Researcher: One aspartate stands out at this site, hydrogen-bonded by the antibody through both its backbone and its side chain. It belongs to an Smr domain-containing protein from unclassified Flavobacteriales.

The target sequence is: MTKRFIKKYQPTLELDLHGIQHREVFVLVEDFVLKNQNQLPLKIITGNSEKMKSIVINVLNQHQFNYLNGDYYNRGYIDVLN

The starting Fv, VH and VL, is: VH: EVQLVQSGAEVKKPGASVKVSCKASGYTFTYYTIHWVRQAPGQGLEWIGGILPEFSVTIYRRKFQGRVTMTADTSTSTVYMELSSLRSEDTAVYYCARNYAGRLPYWGQGTLVTVSS VL: DVQVTQSPSSLSASVGDRVTITCRSSQSLQDDLGVDKLSWYLHKPGKAPQLLIYEASTRASGVPDRFSGSGSGTDFTLTISSLQPEDFATYYCMQSESMLWTFGQGTKVEIK

Here is the predicted structure of the unmutated complex.
């Protein structure tokens, strides 16, 4: 594996769900992750809604994506991993 | 950098329609909603609605439902807002703005729409 | 719908004054983790609005530290600690906790 010291110039694709109704989220997240599965990691900005997060996680589990639910300082997103 | 460039000023008669464009540019296309906000003379900012461009999923303030249509053309990275059945009180500067995590850090330059009888 | 109301509607001030503007929401703007979905904007005629503060108290990138936000739940405050000539403008709060976003009616800060 070659270690890279060059700057990343391929930023992570991000889907921001703010302003999106919950009933639309499953289909939108599914399309986003499947369409872009060759560009992992992906980021889904959910805000701190437990309901929004549960819908997103359900999509990811159904399609067997690994993920991380935010970080210690910001829990308002989910990283989609390989 | 994210930039939003809007179409030029419009003058319309009551009952007509106007369609304002908002062309997005930057290093990376993303899946962020674009919102439309207007300011009529002597009035404050008024949120109209938003669109998620990749999916053309929209939400509109009830006041505008039935008169506003937002669309997107992903091949040109352009969002459109069309307002129909124009009245004089629709005279305003119309802005597009891009959402980031529930806030609006990026704004277009504004488009003056004048409706005069 | 969530309504947000600012006070005062306008004020006159001099360079160097401390300015306080309030924003009151008809319902709590806190999300499930207690983060307030309230942002503040500056708007000058002929220019696009500029984001100043988000999540009630976090300054946006490049915003001078004389601008501060405080409050939570339904009551919020924007403070300008020492007014500068470029700060004469209209200020708006906006809530984004609900699906339908709402601006306050604005507060015009004018030269005394």
């Amino acid at each position: 594996m070659t270690k890279r010291f060059i700057k990343k110039y391929q930023p992570t694709l991000e889907l921001d769900l703010h302003g999106i109704q919950h009933r639309e989220v499953f289909v939108l997240v599914e399309d986003f992750v499947l369409k872009n599965q060759n560009q992992l990691p992906l980021k889904i900005i959910t805000g701190n809604s437990e309901k929004m997060k549960s819908i997103v996680i359900n999509v990811l589990n159904q399609h067997q994506f690994n993920y991380l639910n935010g970080d210690y300082y910001n829990r308002g997103y989910i990283d989609v991993l390989n | 950098e994210v930039q939003l460039v809007q179409s030029g000023a419009e003058v319309k008669k009551p009952g007509a329609s106007v369609k304002v464009s908002c062309k997005a540019s930057g290093y990376t296309f993303t899946y962020y909603t674009i919102h439309w906000v207007r300011q009529a003379p002597g009035q404050g900012l008024e949120w109209i609605g938003g669109i998620l461009p990749e999916f053309s999923v929209t939400i509109y303030r009830r006041k505008f439902q039935g008169r506003v249509t937002m669309t997107a053309d992903t091949s040109t990275s352009t969002v459109y807002m069309e307002l129909s059945s124009l009245r004089s009180e629709d005279t305003a500067v119309y802005y597009c703005a891009r959402n980031y995590a529930g806030r609006l850090p990026y704004w277009g330059q504004g488009t003056l729409v004048t409706v005069s009888s | 719908d969530v309504q947000v109301t600012q006070s005062p509607s306008s004020l006159s001030a001099s360079v160097g004054d401390r300015v306080t503007i309030t924003c009151r929401s008809s319902q709590s703007l806190q999300d499930d983790l207690g983060v307030d979905k309230l942002s503040w904007y500056l708007h000058k005629p002929g220019k696009a609005p500029q984001l100043l503060i988000y999540e009630a108290s976090t300054r946006a990138s490049g915003v001078p530290d004389r601008f501060s936000g405080s409050g939570s739940g339904t009551d919020f405050t924007l403070t300008i600690s020492s007014l500068q000539p470029e700060d004469f403008a209209t200020y708006y709060c906006m809530q984004s906790e609900s699906m339908l976003w709402t601006f306050g009616q604005g507060t015009k800060v004018e030269i005394k």

Modeller: That is target Asp16, numbering sequentially along each chain rather than by an antibody scheme. All structures here are models, and every effect on binding is predicted from them, not measured.

Researcher: What does lysine in place of VH Tyr31, in CDR-H1, do?

Modeller: It is predicted to weaken binding greatly. The tyrosine lies against target Leu15 and Phe32, hydrogen-bonds to Asn36 and pairs backbones with Asp16. The variant cannot be placed reliably, but lysine probably replaces that aromatic surface poorly. The starting design remains the template, the best so far, on which each variant is built.

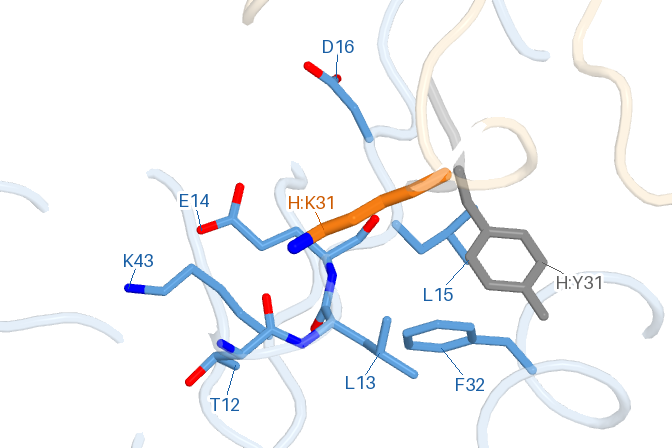
Lysine (orange) in place of VH Tyr31 (gray), overlaid on the template's pose, with target Leu15, Asp16 and Phe32 in blue. Only one of the repeated predictions is pictured each time, with dashes for its possible hydrogen bonds; the text counts only contacts that most of the models share.

Researcher: And arginine in place of VH Phe55, in CDR-H2?

Modeller: This variant is predicted to bind far more tightly and becomes the template. Phenylalanine rests against target Leu28 and Asp31. Arginine keeps Leu28, adds Val27 and forms a salt bridge with Asp31, so its aliphatic stem and charged tip seem to suit a helix that is both greasy and acidic. VH Leu52 and Glu54 also gain contact with target Leu28, and VL Lys37 packs against target His18.

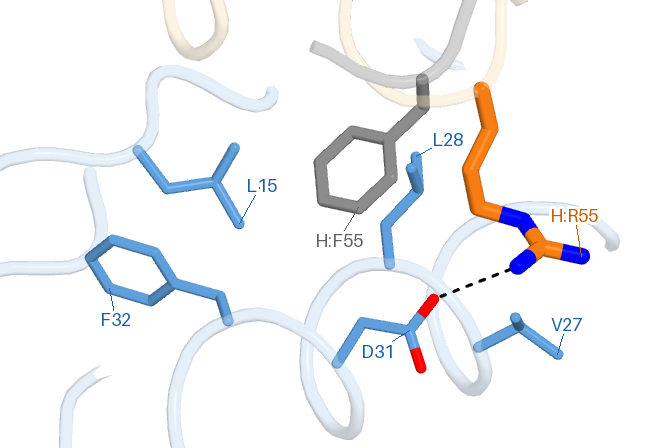
Arginine in place of VH Phe55, beside target Val27, Leu28 and Asp31.

Researcher: What about phenylalanine in place of VH Leu52, with leucine in place of VH Tyr100?

Modeller: Together they are expected to reduce affinity sharply. In the template, Leu52 in CDR-H2 meets target Ile20 and Leu28, while Tyr100 in CDR-H3 covers target Ile45. Both hydrophobic contacts may suffer from the change in shape, but there is no dependable pose to show it.

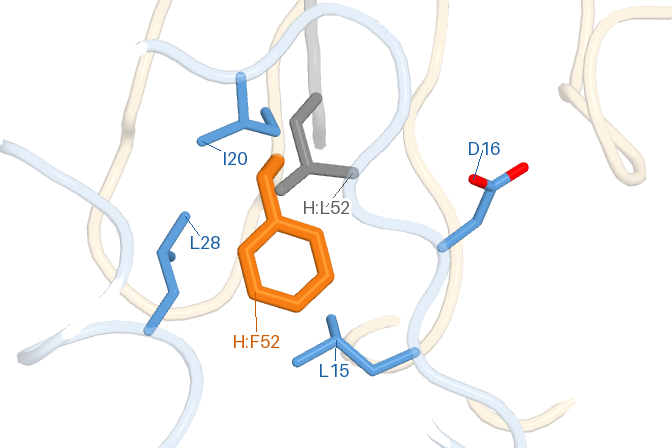
Phenylalanine in place of VH Leu52, near target Leu15, Ile20 and Leu28.

Researcher: Isoleucine in place of VH Tyr32, plus arginine in place of VH Val57?

Modeller: Predicted binding is much weaker. Tyr32 hydrogen-bonds to target Glu14 and leans on Asp16, and Val57 sits against target Glu24 and Leu28. The new contacts are uncertain. Isoleucine lacks the hydroxyl and arginine may crowd the helix, so either could be responsible.

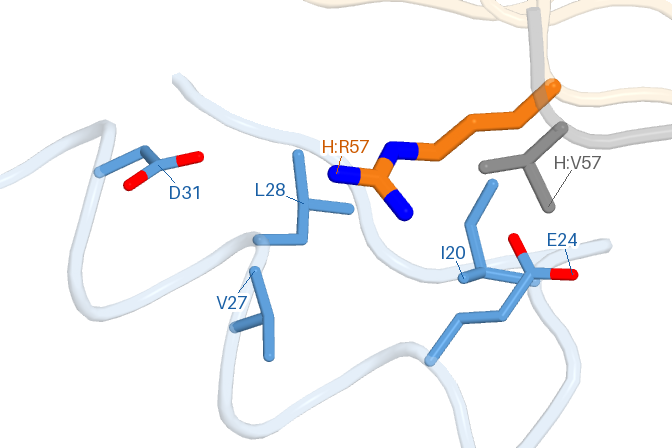
Arginine in place of VH Val57, near target Glu24 and Leu28.

Researcher: How does lysine in place of VH Tyr100 fare?

Modeller: It is predicted to weaken binding. The ring's contact with target Ile45 disappears, and lysine only grazes Glu14 and Asp16, so nearby opposite charges apparently do not repay the lost packing. Target His18 also loses its packing with VL Lys37 and a hydrogen bond with the VL Ser96 backbone.

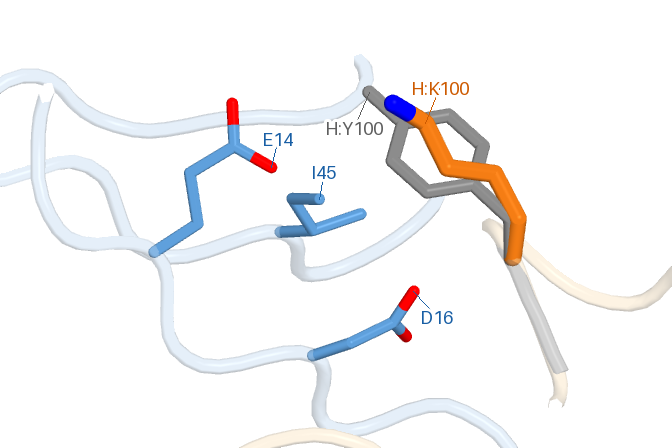
Lysine in place of VH Tyr100, with target Glu14, Asp16 and Ile45.

Researcher: And leucine in place of VH Arg55?

Modeller: Affinity is expected to fall steeply. Leucine still touches target Leu28 and Asp31, but gives up Val27 and the salt bridge, and the same VL contacts with His18 go. Since phenylalanine also trails arginine, hydrophobic bulk alone seems insufficient here.

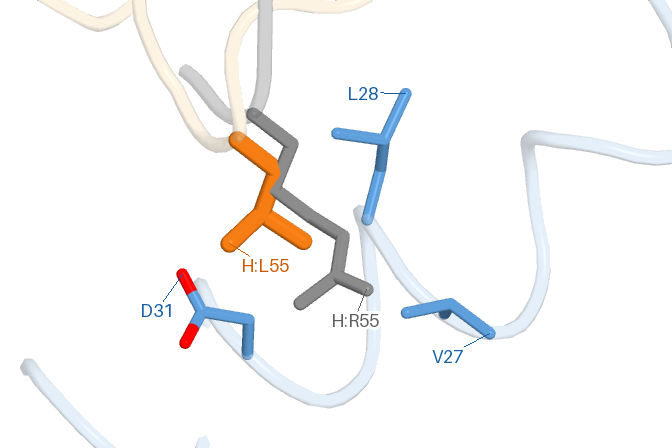
Leucine in place of VH Arg55, beside target Val27, Leu28 and Asp31.

Researcher: What happens with asparagine in place of VH Val57?

Modeller: The variant is predicted to bind far more weakly. Its pose is unresolved, but a polar amide plausibly fits badly where the compact, nonpolar valine meets target Glu24 and Leu28.

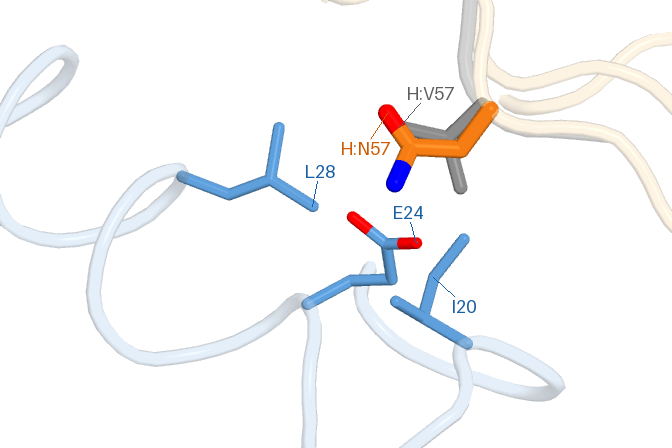
Asparagine in place of VH Val57, overlaid on the template's pose near target Ile20, Glu24 and Leu28.

Researcher: Proline in place of VH Arg55, with valine in place of VL Leu33?

Modeller: A large loss of affinity is predicted. Proline cannot make the salt bridge and may distort CDR-H2. In CDR-L1, valine may fall short of target Asn48 and Arg75, which leucine reaches. With no trustworthy pose, both explanations remain inferences.

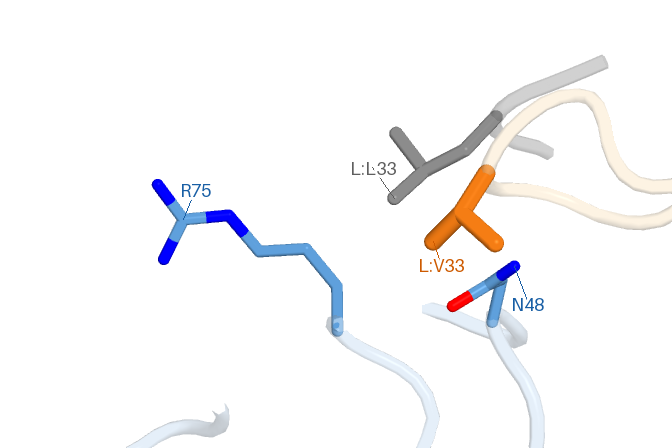
Valine in place of VL Leu33, overlaid on the template's pose beside target Asn48 and Arg75.

Researcher: What about leucine in place of VH Glu54?

Modeller: It is predicted to strengthen binding, and joins Arg55 in the template. This CDR-H2 glutamate forms a salt bridge with target Lys35 in the starting design, but with Arg55 present it lies against target Leu28, close to the negative Asp31. Leucine contacts Leu15, Leu28 and Asp31, probably relieving repulsion while extending the hydrophobic contact.

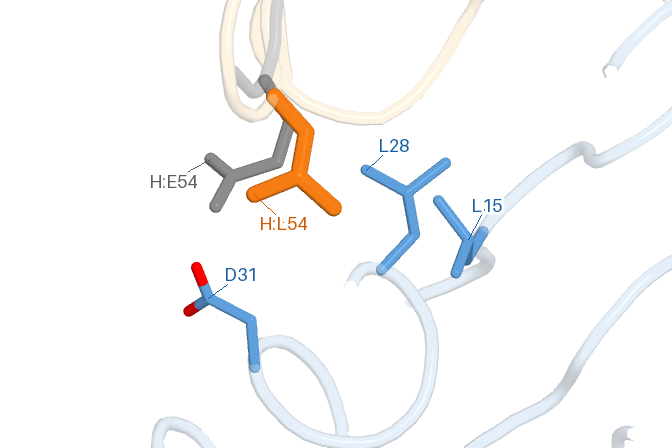
Leucine in place of VH Glu54, with target Leu15, Leu28 and Asp31.

Researcher: And threonine in place of VH Ile59?

Modeller: Predicted affinity is essentially unchanged, and the template keeps isoleucine. Isoleucine just brushes target Gln21 and threonine just brushes Gly19, so little seems to be at stake.

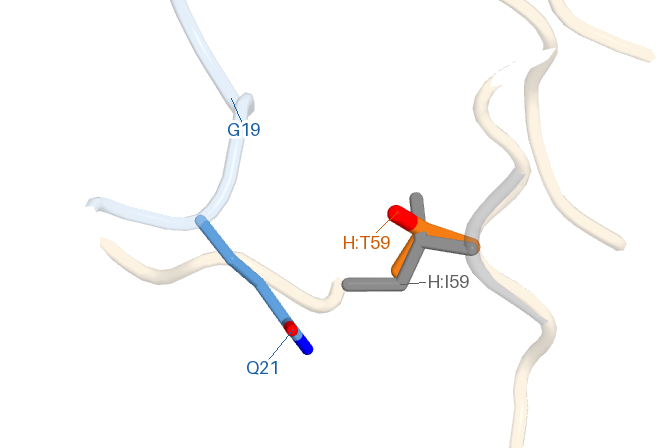
Threonine in place of VH Ile59, near target Gly19 and Gln21.

Researcher: Serine in place of VH Leu54, with tyrosine in place of VL Leu33?

Modeller: The pair is predicted to weaken binding severely. No reliable pose emerges. Small, polar serine probably forfeits packing around target Leu15 and Leu28, and tyrosine may be too bulky beside Asn48 and Arg75, but their effects cannot be separated.

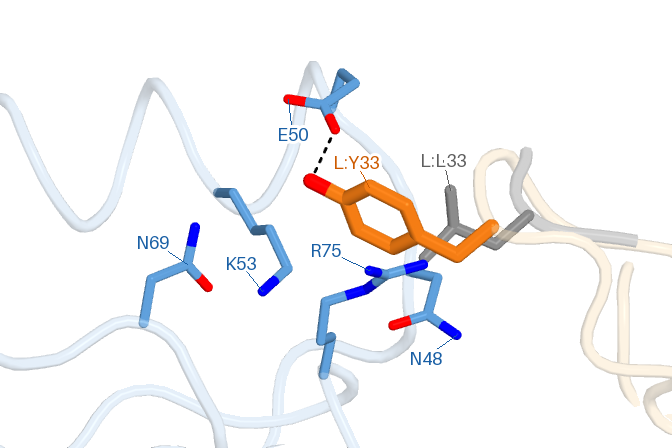
Tyrosine in place of VL Leu33, near target Asn48, Glu50 and Arg75.

Researcher: Serine in place of VH Thr28, with tyrosine in place of VL Met99?

Modeller: These are expected to enhance affinity, and both enter the template. Serine retains only a trace of threonine's contact with target Leu13. In CDR-L3, tyrosine keeps methionine's contacts with target Gly19 and Gln21 but drops Ile20, while VH Ile59 now settles against Gln21. The contacts do not clearly explain the gain, and neither edit alone can be credited.

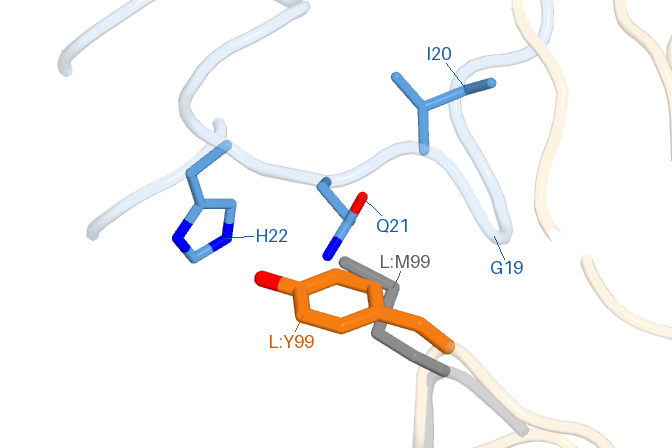
Tyrosine in place of VL Met99, beside target Gly19, Ile20 and Gln21.

Researcher: What does phenylalanine in place of VH Leu52 do by itself?

Modeller: That variant is predicted to bind more weakly. The ring keeps target Ile20 and Leu28 and reaches Leu15, but VH Leu54 loses its own contact with Leu15. The larger side chain may simply displace its neighbour.

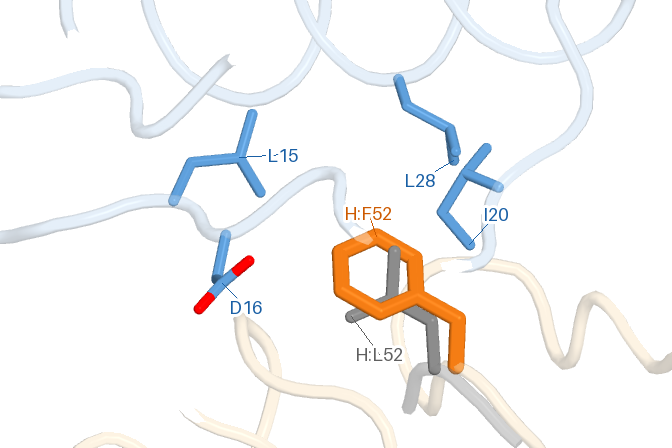
Phenylalanine in place of VH Leu52, with target Leu15, Asp16, Ile20 and Leu28.

Researcher: And threonine in place of VH Leu52, with tryptophan in place of VL Tyr99?

Modeller: They are expected to reduce affinity. Threonine holds target Ile20 but loses Leu28, while tryptophan keeps Gly19 and Gln21 and adds His22. The lost helix contact may outweigh the added one, though neither edit is isolated.

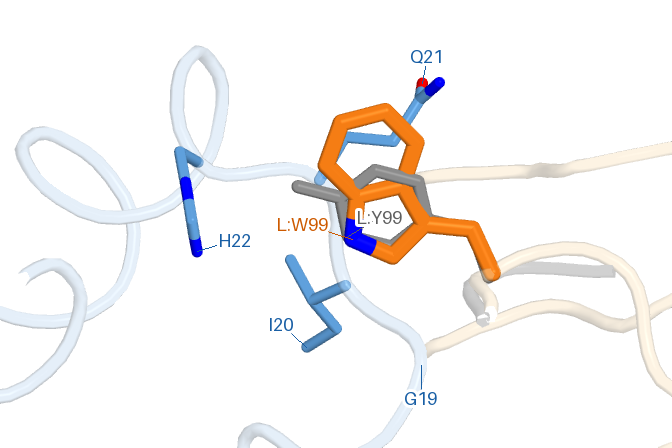
Tryptophan in place of VL Tyr99, beside target Gly19, Gln21 and His22.

Researcher: Serine in place of VH Ala101, with aspartate in place of VL Tyr99?

Modeller: Weaker binding is predicted. Serine preserves alanine's backbone hydrogen bond to target Asp16. Aspartate trades the ring's packing against target Gly19 and Gln21 for a hydrogen bond to Gln21. That trade could be the cost, but serine may contribute too.

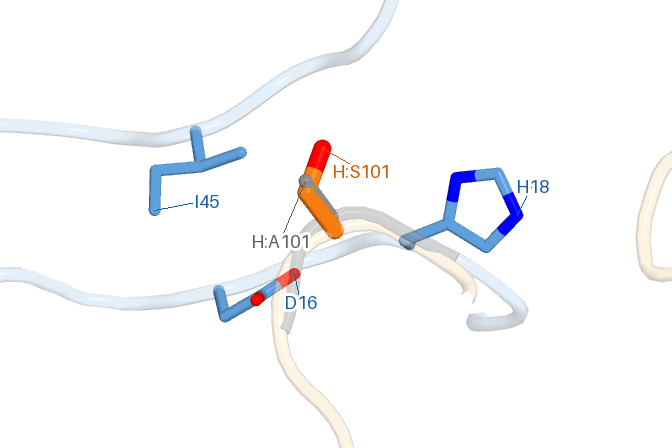
Serine in place of VH Ala101, near target Asp16, His18 and Ile45.

Researcher: Which design comes out best overall?

Modeller: The one carrying VH Ser28, Leu54 and Arg55 with VL Tyr99. It is predicted to bind far more tightly than the start, with a confidently modelled interface.

Its sequence is: VH: EVQLVQSGAEVKKPGASVKVSCKASGYSFTYYTIHWVRQAPGQGLEWIGGILPLRSVTIYRRKFQGRVTMTADTSTSTVYMELSSLRSEDTAVYYCARNYAGRLPYWGQGTLVTVSS VL: DVQVTQSPSSLSASVGDRVTITCRSSQSLQDDLGVDKLSWYLHKPGKAPQLLIYEASTRASGVPDRFSGSGSGTDFTLTISSLQPEDFATYYCMQSESYLWTFGQGTKVEIK

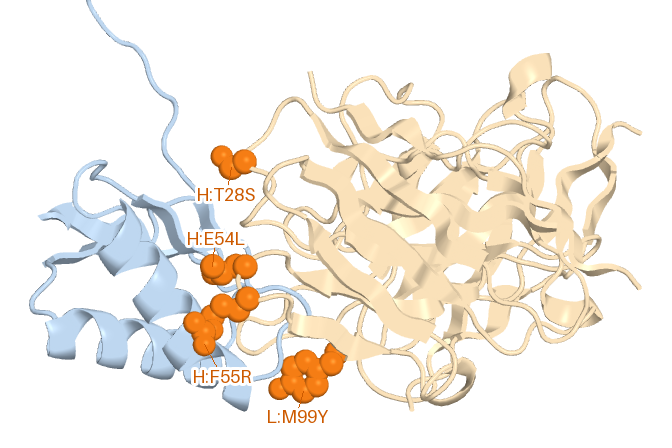
The whole final complex, with the target pale blue, the binder pale orange and side chains that differ from the start as orange spheres.

Researcher: So what does this target want from a binder?

Modeller: The predictions favor a CDR-H2 that matches the hydrophobic patch around target Leu28 and the acidic Asp31 beside it: leucines at VH 52 and 54, arginine at 55 and compact valine at 57. They favor keeping tyrosines at VH 31 and 100, over target Leu15 and Ile45 respectively, along with the hydrogen bonds to Asp16 from VH Tyr31, Asn99 and Ala101. VH Tyr32 by target Glu14, VL Leu33 by Asn48 and VL Tyr99 by Gln21 also look preferable, though that evidence comes only from paired edits.

They argue against lysine at VH 31 or 100, extra bulk at 52, negative charge at 54, a purely hydrophobic side chain at 55 and a polar amide at 57.